Side-chain replacements in a minibinder for peptide deformylase

How can a small protein grip a surface where acidic side chains, nonpolar groups and exposed backbone lie close together? This site on peptide deformylase from Rickettsia canadensis poses that problem. All effects on binding below are estimated from computed structures, and none has been tested in the laboratory.

Target sequence: MSILPIVTAPDERLKQKSHRVLEVTDQTRKFMDDMLKTMYHEDAAGLAAVQVGILKRILVIDIKDHDPVERPKDFYPLFIVNPDIIDKSEELVTANEGCISVPRQRVEVARPESIKIKYLDYHNKQQELEANDWLARVIQHEYDHLEGKLMIDYLSSLKRDVVLRKLKKLKNNIV

Starting binder: RPPTFNEREFEKYLKRKLRKAARDIREALEAGDGEGAREAAERYAYLVANRPKILERFKRLQL

Structure prediction before any mutation:
């Protein structure tokens, strides 16, 4: 298992739509294990494959240490392949979000309070999950990455451009 | 002023963790598991003593 390099804005790969995976194989699982280790190393709640440079529709999520809801044993980590959001609440909630691919930035983002998703799990089995509140927030944040969308894309184009200039300076100034 | 969504979720999280640790203490003592009770009590004490640190980490969580 290895720690994978993080892709940060304004890298163009973060703007690209990720591709569906045919099925979850042993090779897929090995990659997802590396994603999970990388996510923990970065102290992040979730990670999308594009954030490590791979344009596949694969997410890993673990909010065990931030989850207000008691879950069944072994609920986390979540391995989510080919997610489809099949239902969204009309109610929106605005929350403060951060992202390792948009370092040192936090953005207020309005999103549906709850969602229902279908996906393939670590064992290539079809699953459905109804999520609300914090878990729904994290899933939708990661799902956006698969669509080539960052939290800063919810800002006006002017504000987004300011953030992108800051990020470019940050990359140039890291010693 | 009213708490933000992130702050409300933190309070729910902390309450859940404290209740779980308290429950674990009771169950370990009822089972005669002294080591288990001590470990659960340490978790409870940690959460109480480190509330401000845990809140700040929660507020800066990277999604």

The binder meets the target with two helices and a C-terminal tail. Each mutant is compared with the parent sequence, meaning the best design up to that point.

What does E9M, in the binder's first helix, do? Predicted binding is greatly improved. Glu9 lies against target Pro68 and Asp133, putting two negative charges close together. Met9 instead touches target Asp133 and Trp134, although binder Asn6 and Phe58 lose contact with that tryptophan. The gain probably comes from relieving repulsion and setting a nonpolar chain beside an aromatic ring. E9M is carried forward.

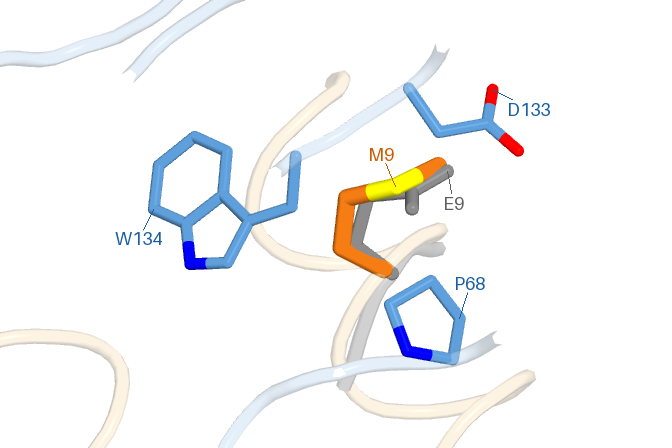
E9M near target Pro68, Asp133 and Trp134, with the old side chain gray, the new one orange and target residues blue. The close-ups each come from a single predicted structure, whose polar contacts are dashed; a bond that most other predictions lack is treated as absent in the text.

How do N6Y and R16N fare together in the first helix? This mutant underperforms in silico and is dropped. Tyr6 keeps the hydrogen bond from Asn6 to the backbone of target Asn96 and also reaches target Arg106 and Trp134. Asn16 trades the arginine's contacts with target Asp67, Val69 and Glu70 for a hydrogen bond to the Pro68 backbone. Thinner coverage of that loop may matter, but neither replacement can be blamed alone.

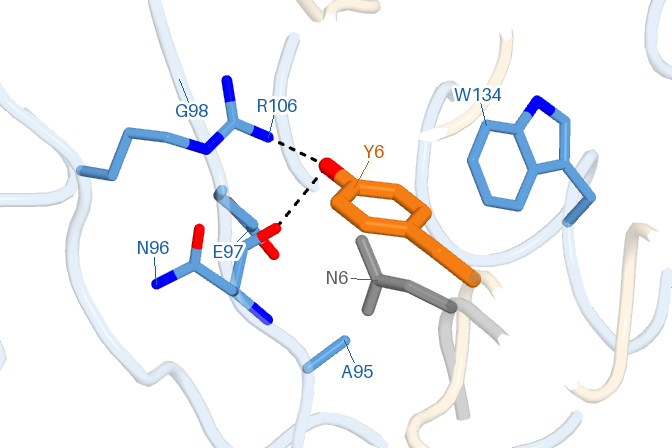
N6Y beside target Asn96, Arg106 and Trp134.

What about Y13F in the first helix with L63F in the tail? Predicted binding is essentially unchanged, so the parent sequence stays. Lacking a hydroxyl, Phe13 loses the hydrogen bond to the backbone of target Asp65 but still rests on that loop. Phe63 keeps the leucine's contacts and adds target Val138. The two effects may be small or may cancel.

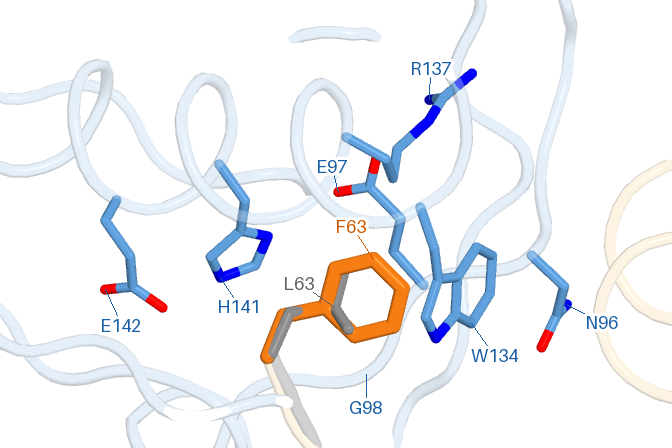
L63F among target Glu97, Trp134, Arg137 and His141.

Does R16M alter the result? It is slightly superior by the score and joins the parent sequence. Arg16 bonds to the backbone of target Asp67 and touches Val69 and Glu70. Met16 lies against target Pro68 and Glu70, and binder Tyr13 now meets Pro68 too. Nonpolar contact around the proline plausibly repays the lost hydrogen bond.

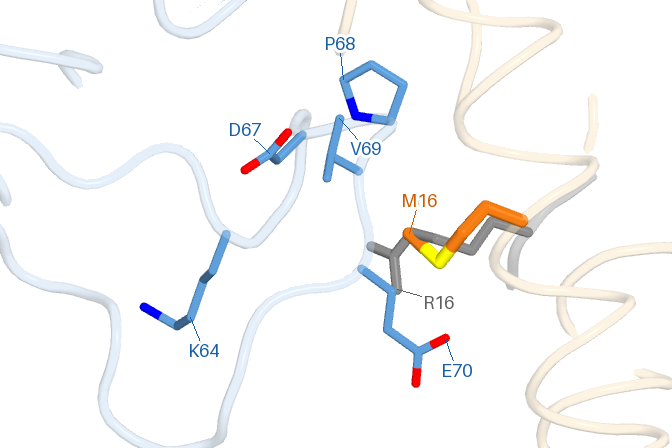
R16M beside target Asp67, Pro68, Val69 and Glu70.

What follows from pairing K20V in the first helix with K59L in the second? The mutant slightly outperforms the parent sequence in silico, and both replacements are kept. Val20 touches target Glu70, as the lysine does, while binder Arg19 gains a salt bridge to it. Lys59 only grazes target Arg106, whereas Leu59 bonds to it through the backbone. Both gains look indirect, perhaps reflecting a small shift in how the helices sit.

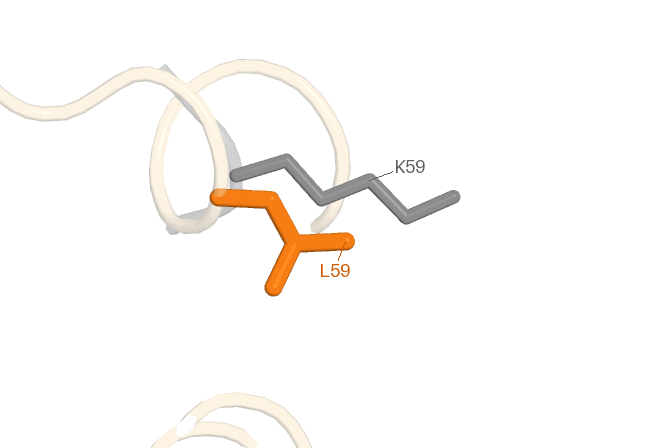
K59L, with no target residue near enough to be drawn.

How does L63F behave alone? Predicted binding is about the same, and leucine stays. Either residue makes backbone hydrogen bonds with target Gly46 and Gly98. The ring adds target Val138, but binder Gln62 loses its contacts with target Gly98 and Arg106. There seems to be room for extra bulk without a net reward.

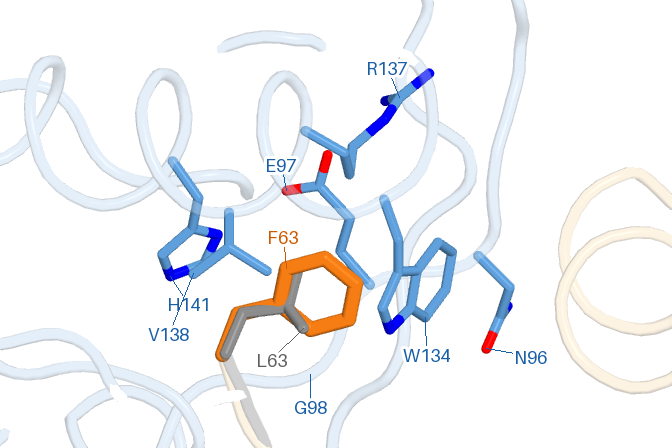
L63F with target Trp134, Arg137, Val138 and His141.

What happens when N6A shortens a first-helix side chain? The mutant is level by the score and is not kept. Ala6 gives up the hydrogen bond to target Asn96 and only brushes Trp134. Binder Arg57 gains contacts with target Asp65 and His66, so the lost bond may be either minor or offset.

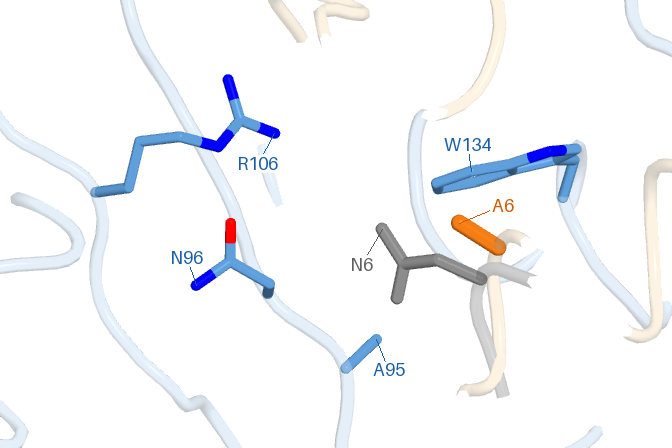
N6A near target Asn96 and Trp134.

And F5Q, one position earlier? Predicted binding is effectively unchanged, and Phe5 remains. Gln5 keeps contact with target Val93 and Ala95 and adds Thr94, but loses Asp133 and Trp134. An aromatic ring appears optional against this strand.

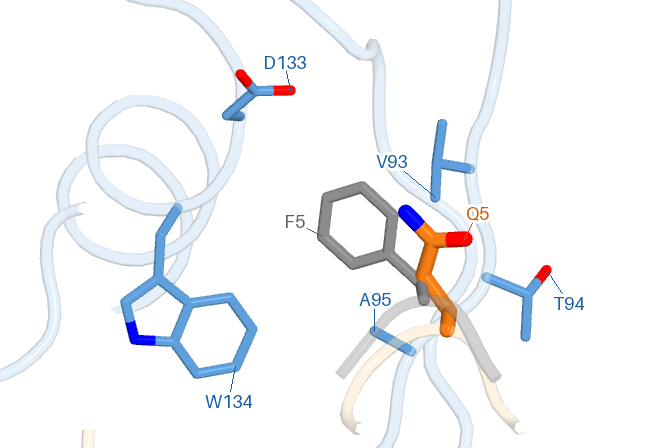
F5Q with target Val93, Thr94, Ala95, Asp133 and Trp134.

What is the effect of adding a charge to the tail with Q62E? It performs about equally in silico and is set aside. Glu62 loses the glutamine's hydrogen bond to target Arg106 but preserves those to the backbones of target Ala45 and Cys99. The similar shapes of the two side chains probably explain why the fit survives.

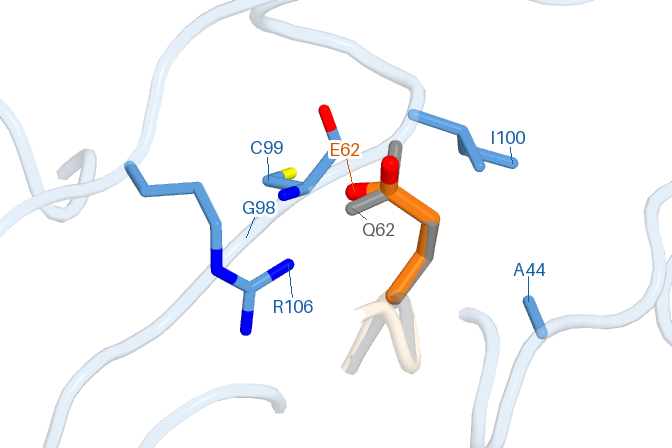
Q62E among target Ala44, Cys99, Ile100 and Arg106.

How does the first helix respond to N6P? Predicted binding hardly moves, and Asn6 stays. Pro6 touches target Trp134 but makes no bond to Asn96. Proline is often tolerated near the start of a helix, and, like alanine, it suggests that this bond is dispensable.

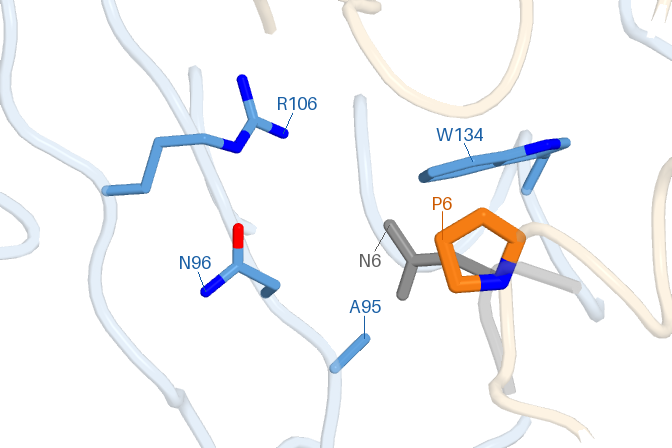
N6P beside target Ala95, Asn96 and Trp134.

What if L59K restores the original lysine? The result is comparable by the score, so Leu59 is retained. Here both residues bond to target Arg106 through the backbone, which needs no particular side chain. This hints that K20V contributes more to the earlier paired gain, though that gain is too slight to divide confidently.

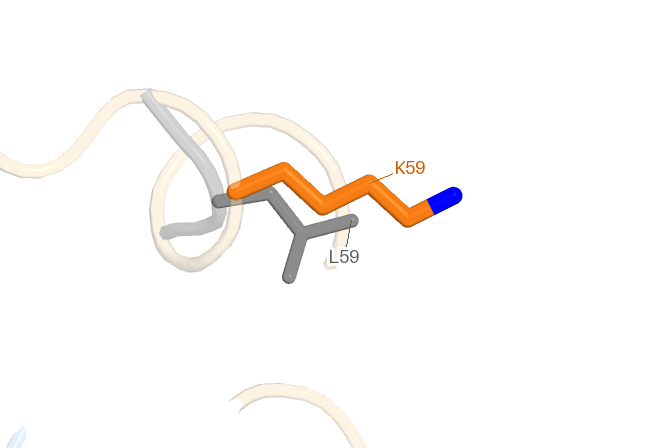
L59K, shown without target residues because none is close enough.

How does R23Y, farther along the first helix, compare? Predicted binding is reduced, and the mutant is discarded. Arg23 forms a salt bridge with target Glu70, whereas Tyr23 finds no lasting partner. Binder Arg19 and Val20 also lose Glu70, and Met16 loses target Pro68. This wider loosening along the loop may explain the decline.

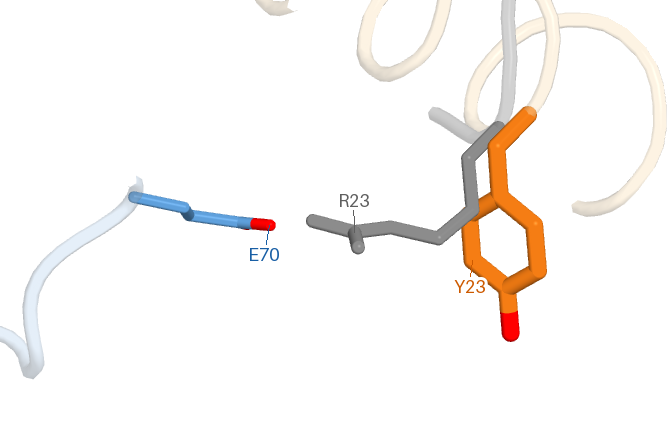
R23Y and target Glu70.

What does R23N do at the same position? It roughly matches the parent sequence in silico and is not adopted. Asn23 also loses the salt bridge, and binder Met16 again leaves target Pro68, but Arg19 and Val20 keep hold of target Glu70. Losing the Arg23 bridge therefore seems insufficient to explain the tyrosine result.

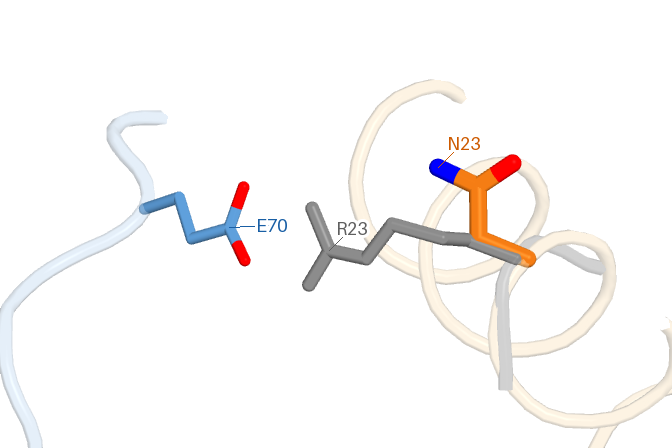
R23N and target Glu70.

What comes of K12A in the first helix with F58H in the second? Predicted binding is about unchanged, and neither is kept. Ala12 loses the salt bridge to target Asp133 and most contact with Pro68. His58 leaves target Trp134 but adds hydrogen bonds to His66 and the Asp65 backbone, which may compensate.

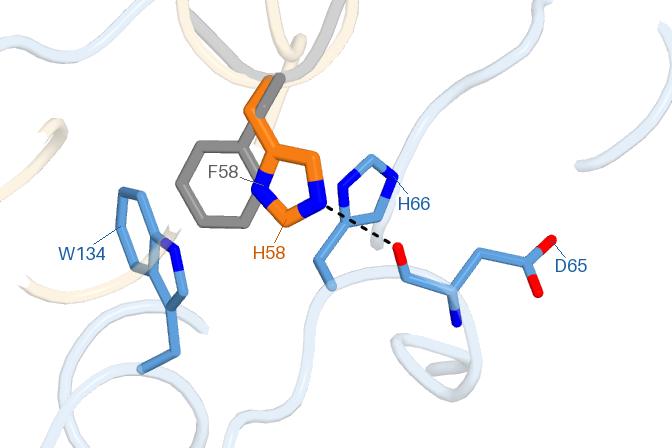
F58H near target Asp65, His66 and Trp134.

The best design overall carries E9M, R16M, K20V and K59L. It far outperforms the starting binder in silico, and its interface is predicted with confidence.

Final binder: RPPTFNERMFEKYLKMKLRVAARDIREALEAGDGEGAREAAERYAYLVANRPKILERFLRLQL

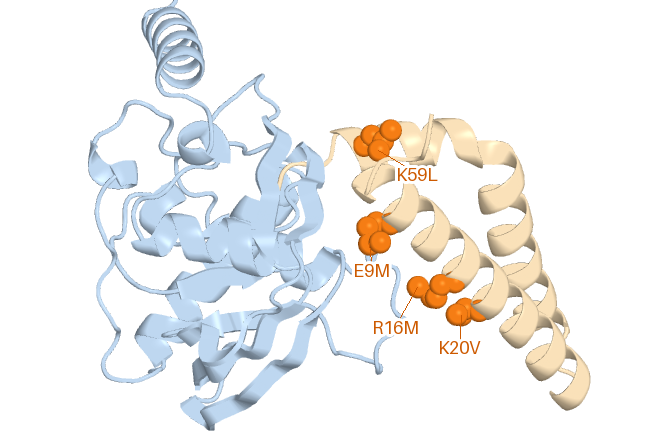
The final complex, with the target pale blue, the binder pale orange and side chains that differ from the start as orange spheres.

The predictions most clearly favor an uncharged, nonpolar side chain such as methionine at binder position 9, beside target Asp133 and Trp134. Along the target loop bearing Pro68 and Glu70, they mildly favor Met16 and possibly Val20, with Tyr13 supplying contact and Arg19 and Arg23 supplying positive charge. The binder's tail, Leu61 to Leu63, is modelled as holding on through backbone hydrogen bonds and packing, with glutamine or glutamate accepted at 62 and leucine or phenylalanine at 63. Binder positions 5, 6 and 59 tolerate the single replacements tried. The predictions argue against an acid at position 9, tyrosine at 23, and the combination of Tyr6 with Asn16.